Q: How does a nanobody hold a surface where hydrocarbon side chains lie beside charged and polar ones? It has to cover the oily parts without stranding polar groups away from water. The target is a bacterial BrnT family toxin.
Target sequence: MKIEKVVIPAGIENKIESKHNVRVNEIRQALINEPRIRFAEKGNVKGNDVYVAFGRTFGGRYLSVFFVYKPENKTGIVISARDMTKKERKAYGKK
Starting nanobody: EVQLVESGGGVVQPGGSLRLSCVASRINVRNAFMAWYRQTPGNQRDWLATIDTKGEKLYADSVKGRFTVSRDNAKNTVYLQMNSLRPEDTALYYCRDDVYDYWGQGTLVTVSS

Modelled complex:
Amino acid sequence: MKIEKVVIPAGIENKIESKHNVRVNEIRQALINEPRIRFAEKGNVKGNDVYVAFGRTFGGRYLSVFFVYKPENKTGIVISARDMTKKERKAYGKK
Amino acid sequence: EVQLVESGGGVVQPGGSLRLSCVASRINVRNAFMAWYRQTPGNQRDWLATIDTKGEKLYADSVKGRFTVSRDNAKNTVYLQMNSLRPEDTALYYCRDDVYDYWGQGTLVTVSS
């Protein structure tokens, strides 16, 4: 999967910041800094499914970033982001 | 094809109220990140409010306390209740599915003496 554009809708950005204290720059860093991407669930629109990126910010924070992937324009639309769980962080570190 | 149709716009005096509706087809609003935007001529669309899949509501500072977003899942409809309207609220109001980037055609609100 190649992501050329990252979109974070304003309402989703505000929710992520208030609920998880994750900023836009941290989300962008996690998506470019050697992310591991896994299928998460089927999307509401056929062919535009939900994925999770496990990535690390430049400051060392481990994030799980949930996004809808639109393959037609290689765009990831962020719908949630949070710190990795302990299980996720251990799995990320093994590779 | 996904369709969003806004209604409820009109002319109202300052201090007045309006309720906008957005009827969706081919998507379930309960499973969507639904949002309201507005636009004045020559400007970008400004985000106003969002209701997420859990029913949590978020607002831009400019409308917080005056506008309320809600939804009726049985009617597949999202609402924007606008109270204490001001002339600067005059705009074309749009409903959007923020994640899949579907827009309605808009409904005009004019706040004028």
């Amino acid at each position: 999967m190649k992501i050329e554009k990252v979109v974070i809708p304003a309402g989703i950005e505000n929710k992520i910041e208030s609920k998880h204290n994750v900023r836009v720059n941290e989300i962008r860093q996690a998506l470019i800094n050697e992310p591991r991407i896994r299928f998460a669930e089927k999307g509401n629109v056929k062919g535009n499914d939900v994925y999770v990126a496990f990535g690390r910010t430049f400051g060392g924070r481990y994030l799980s970033v949930f996004f809808v992937y639109k393959p037609e324009n290689k765009t990831g639309i962020v719908i949630s982001a949070r710190d990795m769980t302990k299980k996720e962080r251990k799995a990320y570190g093994k590779k | 094809e996904v369709q969003l149709v806004e209604s409820g716009g009109g002319v109202v005096q300052p201090g007045g109220s309006l309720r906008l509706s957005c009827v969706a087809s081919r998507i379930n609003v309960r499973n969507a990140f639904m949002a309201w935007y507005r636009q004045t001529p020559g400007n970008q669309r400004d985000w106003l409010a969002t209701i997420d899949t859990k029913g949590e509501k978020l607002y831009a500072d400019s409308v917080k306390g005056r506008f309320t977003v809600s939804r009726d899942n049985a009617k597949n409809t999202v609402y924007l209740q606008m109270n204490s309207l001001r002339p600067e609220d005059t705009a074309l109001y749009y409903c959007r599915d923020d994640v899949y980037d579907y827009w309605g055609q808009g409904t005009l609100v004019t706040v004028s003496s």

A: Both chains are numbered sequentially, without an antibody numbering scheme. Every structure and every gain or loss of binding here is computed, with no measurement to confirm it.

At the start, the binder's F33 rests against target I12 and I79, V99 against V68, I77 and I79, and D98 against P9. Binder Y100 lies among target N44, V45, N48 and V68. The binder's N31 hydrogen-bonds to N44, its framework W47 covers A10 and G11, and its D52 and E56 face the target's helical lysines, K15 and K19.

Q: The first mutant changes T to K at position 53 and L to R at position 58, both in CDR2. What happens?

A: The pair is predicted to boost binding. T53 has no lasting contact, whereas K53 forms a salt bridge with target E41. L58 lies against target N14 and K15; R58 stays against K15 and adds a hydrogen bond to S18. Either new polar contact could be responsible. Both mutations carry forward in the best design so far.

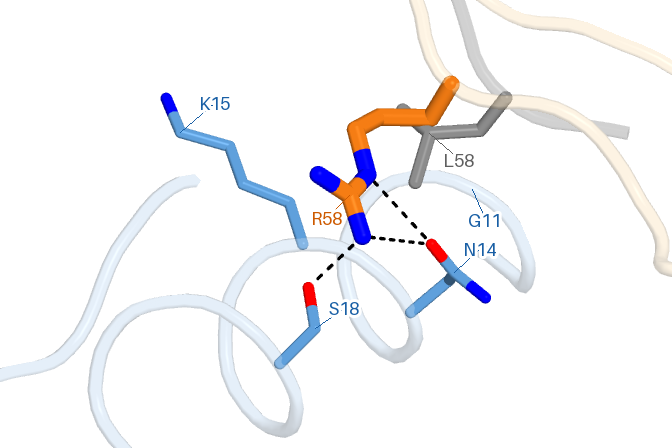
L to R at position 58 near G11, N14, K15 and S18, with the old side chain gray, the new one orange and target residues blue. Dashes in these pictures mark polar contacts in a single prediction; the text goes by what most predictions agree on, which may be fewer bonds.

Q: What about Y to K at position 102, in CDR3?

A: Predicted binding is about the same. Y102 only grazes target V45, and lysine finds no regular partner. Binder Y100 also loses its contact with N44 and its hydrogen bonds to the target's N44 and N48 backbone, at no evident cost. The mutation is not kept.

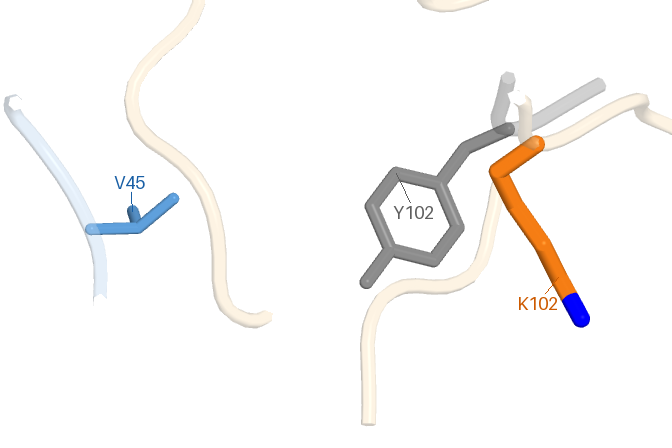
Y to K at position 102, with target V45.

Q: And F to A at position 33, in CDR1, together with Y to Q at position 100, in CDR3?

A: This mutant is predicted to diminish binding and is dropped. F33 covers target I12 and I79, while Y100 fits against N44, V45, N48 and V68 and bonds to the backbone there. The mutant cannot be placed reliably, so its contacts are unknown. Losing two aromatic rings probably removes useful packing, but their shares cannot be separated.

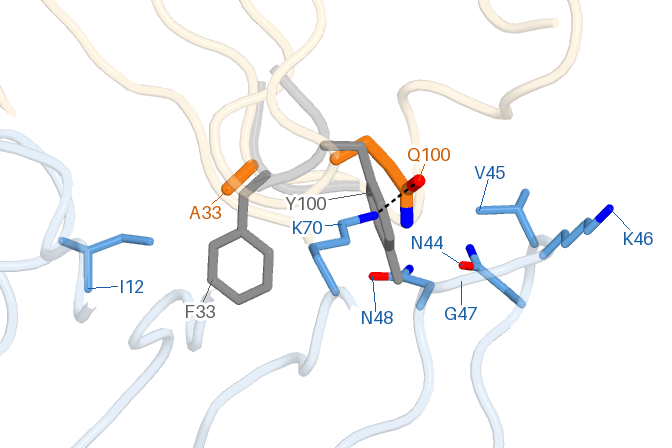
Y to Q at position 100 and F to A at position 33, with target I12, N44, V45, N48 and K70.

Q: How does Y to R at position 100 fare alone?

A: It is predicted to diminish binding sharply, with no dependable model of the complex. Arginine can donate hydrogen bonds, but a flexible, charged chain is probably a poor substitute for a flat ring against target V45 and V68. Y100 stays.

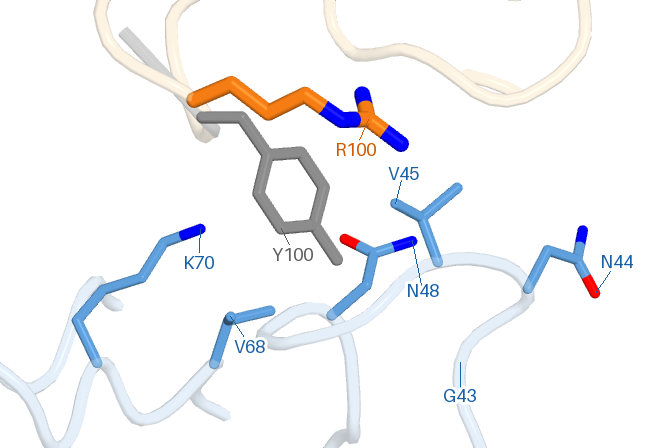
Y to R at position 100, with target N44, V45, N48, V68 and K70.

Q: What comes of D to V at position 98, also in CDR3?

A: The prediction is greatly diminished binding, so D98 stays. Aspartate sits against target P9, which might seem to suit a hydrophobic replacement, yet the valine mutant has no clear docking position. That contact does not explain the loss; aspartate may help shape the loop.

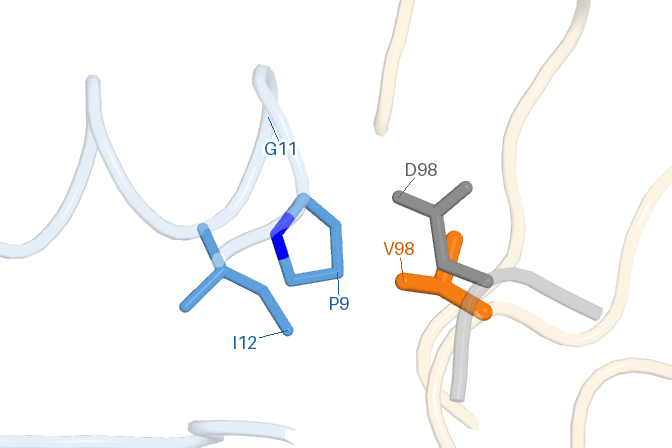
D to V at position 98, with target P9, G11 and I12.

Q: Next is Y to F at position 100.

A: Predicted binding is much diminished, and the mutant is discarded. Phenylalanine keeps the ring and lacks only the hydroxyl, yet no trustworthy arrangement emerges. This suggests the hydroxyl matters, perhaps by bonding to the target's N44 and N48 backbone. That cannot be the whole explanation, since the lysine mutant at position 102 loses those bonds without penalty.

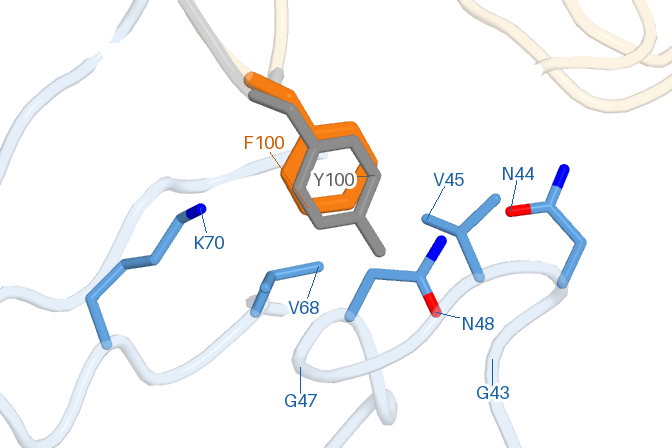
Y to F at position 100, with target N44, V45, N48 and V68.

Q: What does R to D at position 58 do?

A: Binding is predicted to hold steady despite the reversed charge. Arginine touches target K15 and bonds to S18; aspartate instead hydrogen-bonds to N14 and the K15 backbone, while binder E56 settles against K15. One set of polar contacts seems to replace another, so positive charge appears unnecessary here. R58 is retained.

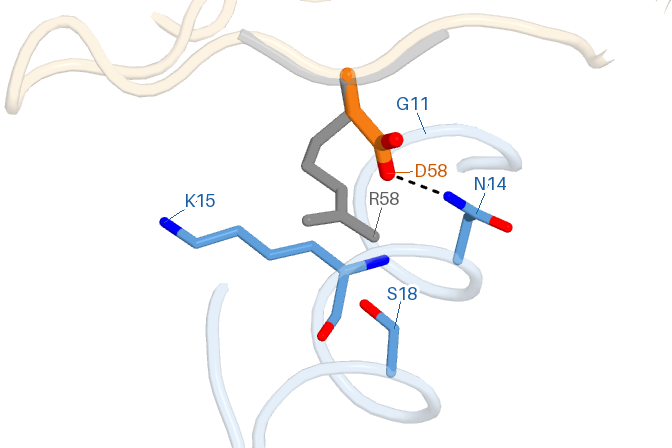
R to D at position 58, with target G11, N14, K15 and S18.

Q: And T to S at position 50, in CDR2?

A: It leaves predicted binding essentially unchanged. Both residues just brush target G11. Binder F33 gains contact with G11 and loses I79, and binder K54 comes near the like charge of target K19. Threonine's methyl group seems dispensable, but the mutation is not adopted.

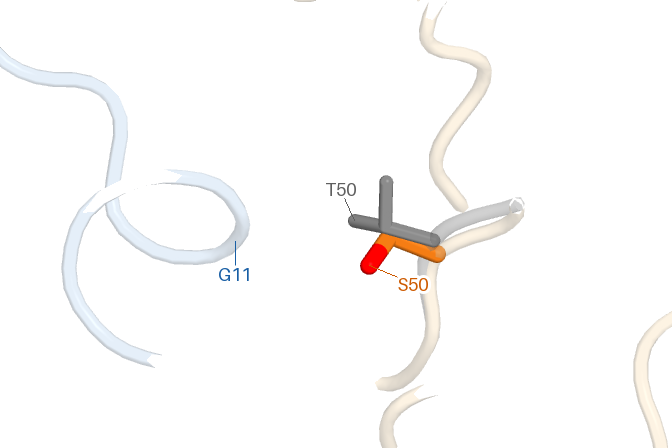
T to S at position 50, with target G11.

Q: What about Y to P at position 100?

A: Proline is predicted to diminish binding, and where the mutant sits is uncertain. It has neither the aromatic ring that meets target V45 and V68 nor a hydroxyl, and it constrains the backbone. Any of these could contribute. Tyrosine remains.

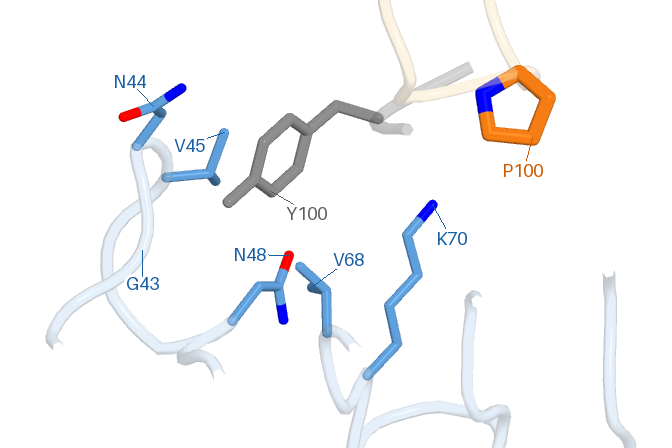
Y to P at position 100, laid onto the earlier design's pose, with target N44, V45, N48 and V68.

Q: Another mutant combines Y to H at position 59, in CDR2, with Y to W at position 100. How does it compare?

A: Together they are predicted to diminish binding severely, and neither is kept. Y59 hardly meets target N14, whereas Y100 is closely engaged. The new contacts cannot be modelled reliably. A bulkier ring without a hydroxyl is the likelier cause, given the other substitutions at 100, but histidine may also contribute.

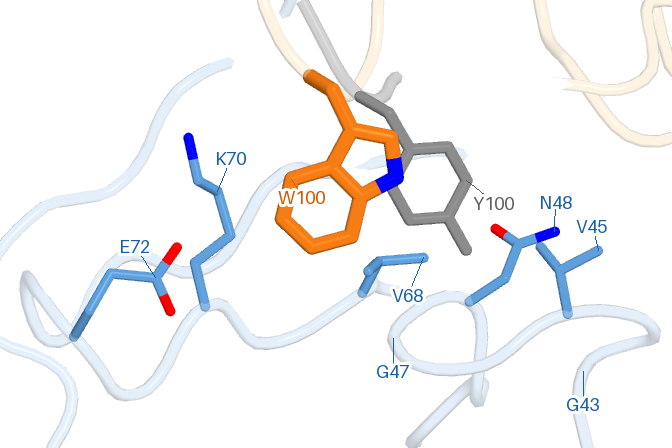
Y to W at position 100, with target V45, N48, V68, K70 and E72.

Q: What happens with V to L at position 99, in CDR3?

A: Predicted binding is steeply diminished. Valine nestles against V68, I77 and I79 on the target's strands, while the leucine mutant has no well-defined placement. Leucine is also hydrophobic, but longer and branched farther out, so shape probably matters here. V99 stays.

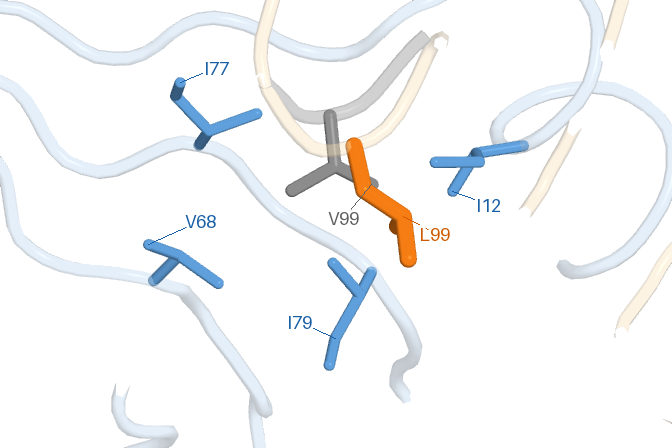
V to L at position 99, with target I12, V68, I77 and I79.

Q: And Y to R at position 102?

A: No real change in binding is predicted. Tyrosine's glancing contact with target V45 disappears, and arginine gains no stable one. Elsewhere, binder K53 loses its salt bridge to E41, V99 its contact with I79, and Y100 its bond to the N44 backbone. The contacts do not explain why this costs so little. Y102 remains.

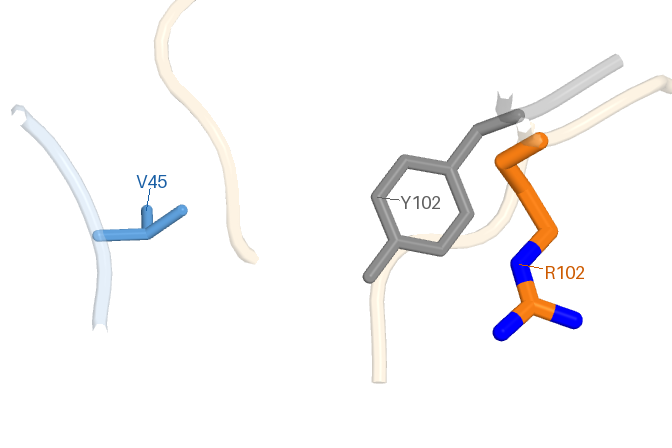
Y to R at position 102, with target V45.

Q: What about D to Q at position 101, in CDR3?

A: Predicted binding stays level. Aspartate only skims target K70; glutamine rests against I77, while binder F33 loses contact with I79. The gain and loss may offset each other, and the mutation is set aside.

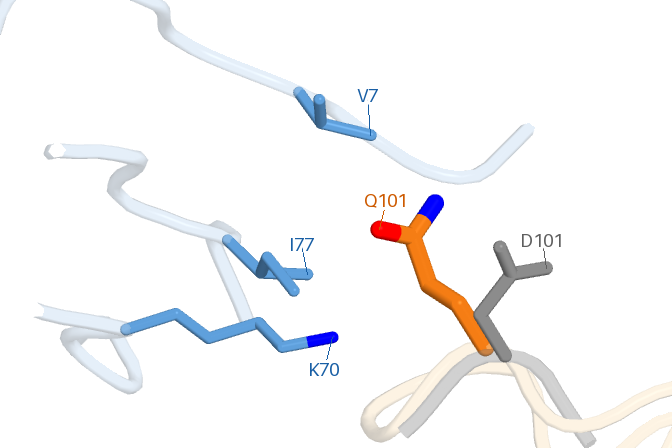
D to Q at position 101, with target V7, K70 and I77.

Q: How does T to E at position 50 fare?

A: It is predicted to diminish binding heavily, leaving no credible docked structure. Threonine and serine both sit at the edge of contact with target G11. Glutamate may be too long for that space, or may bury its charge there. T50 stays.

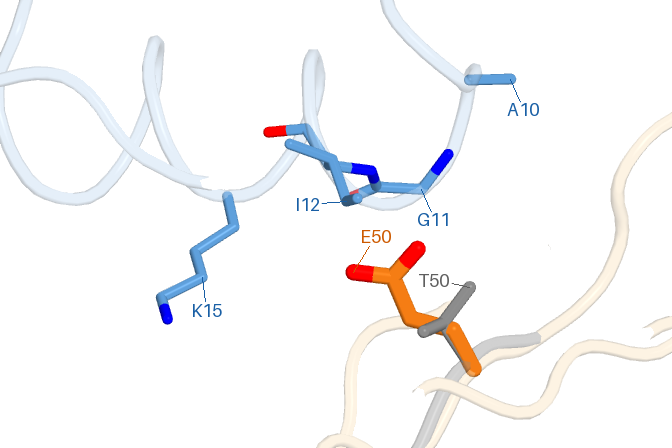
T to E at position 50, laid onto the earlier design's pose, with target A10, G11, I12 and K15.

Q: And D to S at position 101?

A: Binding is predicted to be much the same. The faint contact with target K70 goes, and serine makes none that persists. As with glutamine, the negative charge appears to contribute little. D101 is left in place.

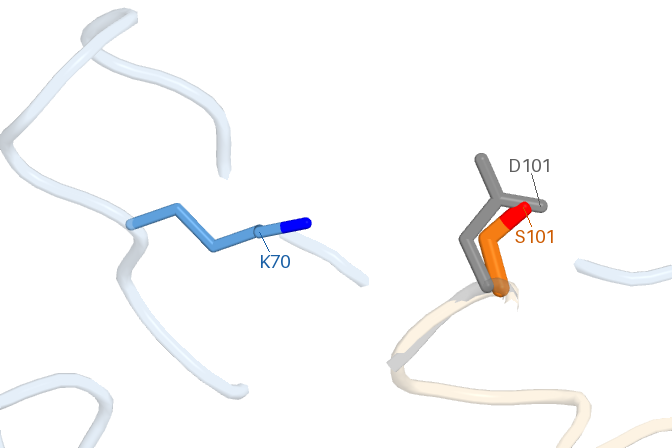
D to S at position 101, with target K70.

Q: What does E to D at position 56, in CDR2, do?

A: This mutation is predicted to boost binding. In the best design so far, E56 forms a salt bridge with target K19 alone, whereas D56 pairs with both K15 and K19. The shorter chain probably positions the same charge better between the lysines. D56 carries forward.

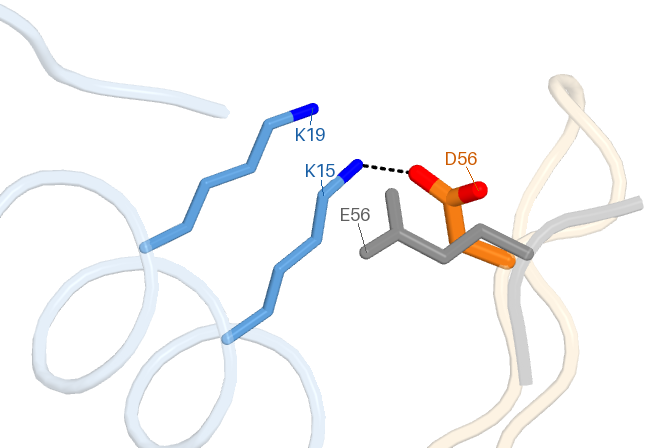
E to D at position 56, with target K15 and K19.

Q: What about F to W at position 33?

A: Tryptophan is predicted to boost binding substantially. It has the same partners as phenylalanine, target I12 and I79, so no new contact accounts for the gain. Its larger ring plausibly covers these hydrophobic side chains more completely. W33 joins the best design so far.

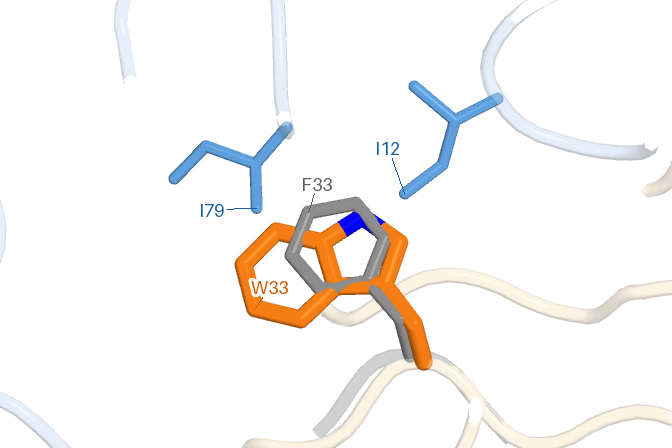
F to W at position 33, with target I12 and I79.

Q: And A to G at position 32, in CDR1, with D to E at position 52, in CDR2?

A: The combination is predicted to diminish binding greatly and is dropped. Position 32 stays in marginal contact with target N44, and E52 keeps the salt bridge to K15 while also lying against it. Binder D56 loses its packing against K15, as R58 does against N14. Glutamate may displace its neighbours, or glycine may loosen CDR1; neither mutation is tested alone.

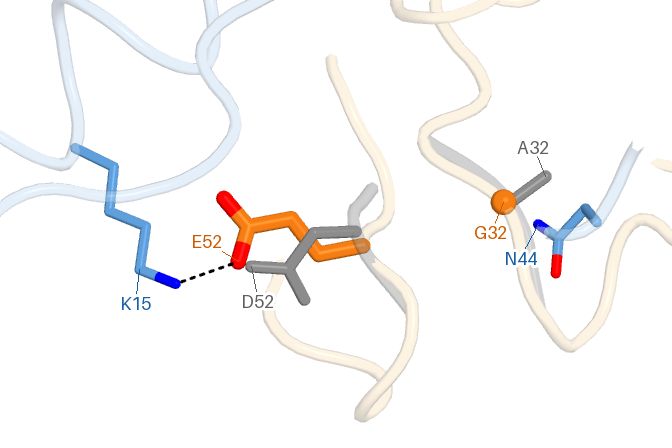
D to E at position 52 and A to G at position 32, with target K15 and N44.

Q: What happens with K to E at position 54, in CDR2?

A: The reversal is predicted to boost binding. K54 scarcely reaches target K15 and shares its charge, whereas E54 forms a salt bridge with it. Binder D56 gives up its own bridge to K15, so the benefit may come partly from removing a positive charge near the target's lysines. E54 is kept.

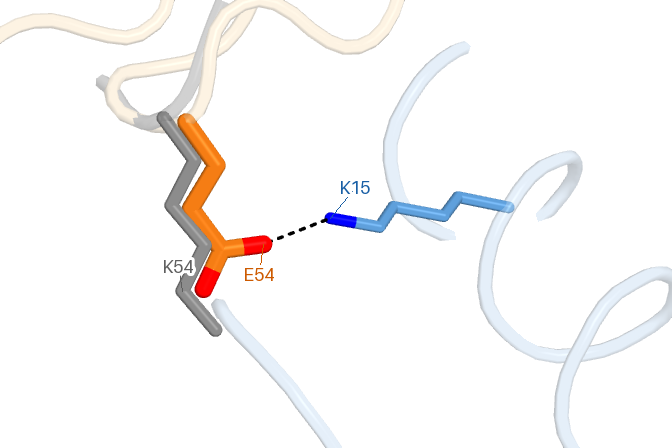
K to E at position 54, with target K15.

Q: Which design is best overall?

A: It is this mutant, which carries W33, K53, E54, D56 and R58. Its interface is modelled with confidence, and the mutations together are predicted to boost binding greatly over the start.
Final nanobody: EVQLVESGGGVVQPGGSLRLSCVASRINVRNAWMAWYRQTPGNQRDWLATIDKEGDKRYADSVKGRFTVSRDNAKNTVYLQMNSLRPEDTALYYCRDDVYDYWGQGTLVTVSS

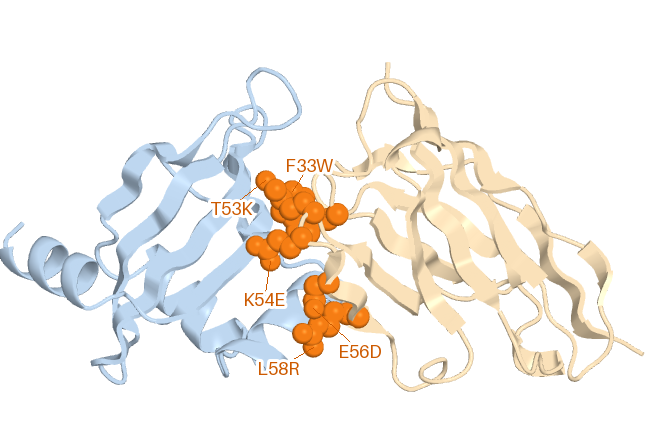
The whole final complex, with the target pale blue, the binder pale orange and side chains that differ from the start as orange spheres.

Q: What does this target want from a binder?

A: The predictions favor a closely fitted hydrophobic centre: tryptophan at binder position 33 over target I12 and I79, and compact valine at 99 against V68, I77 and I79. They favor tyrosine at 100 among target N44, V45, N48 and V68, where no replacement tried does as well, and aspartate at 98 beside P9. Binder N31 and W47 keep their contacts, though neither is varied.

Around target K15 they favor acidic side chains, namely D52, E54 and D56. Binder K53 pairs with target E41 and R58 bonds to S18, but their benefit is seen only jointly, and position 58 also accepts aspartate. Positions 101 and 102 tolerate the substitutions tried without gain.

The predictions argue against glutamate in place of a small residue at 50, valine at 98, leucine at 99, and combining glycine at 32 with glutamate at 52. Even a chemically conservative mutation can carry a large predicted cost here, so length and shape need as much attention as charge.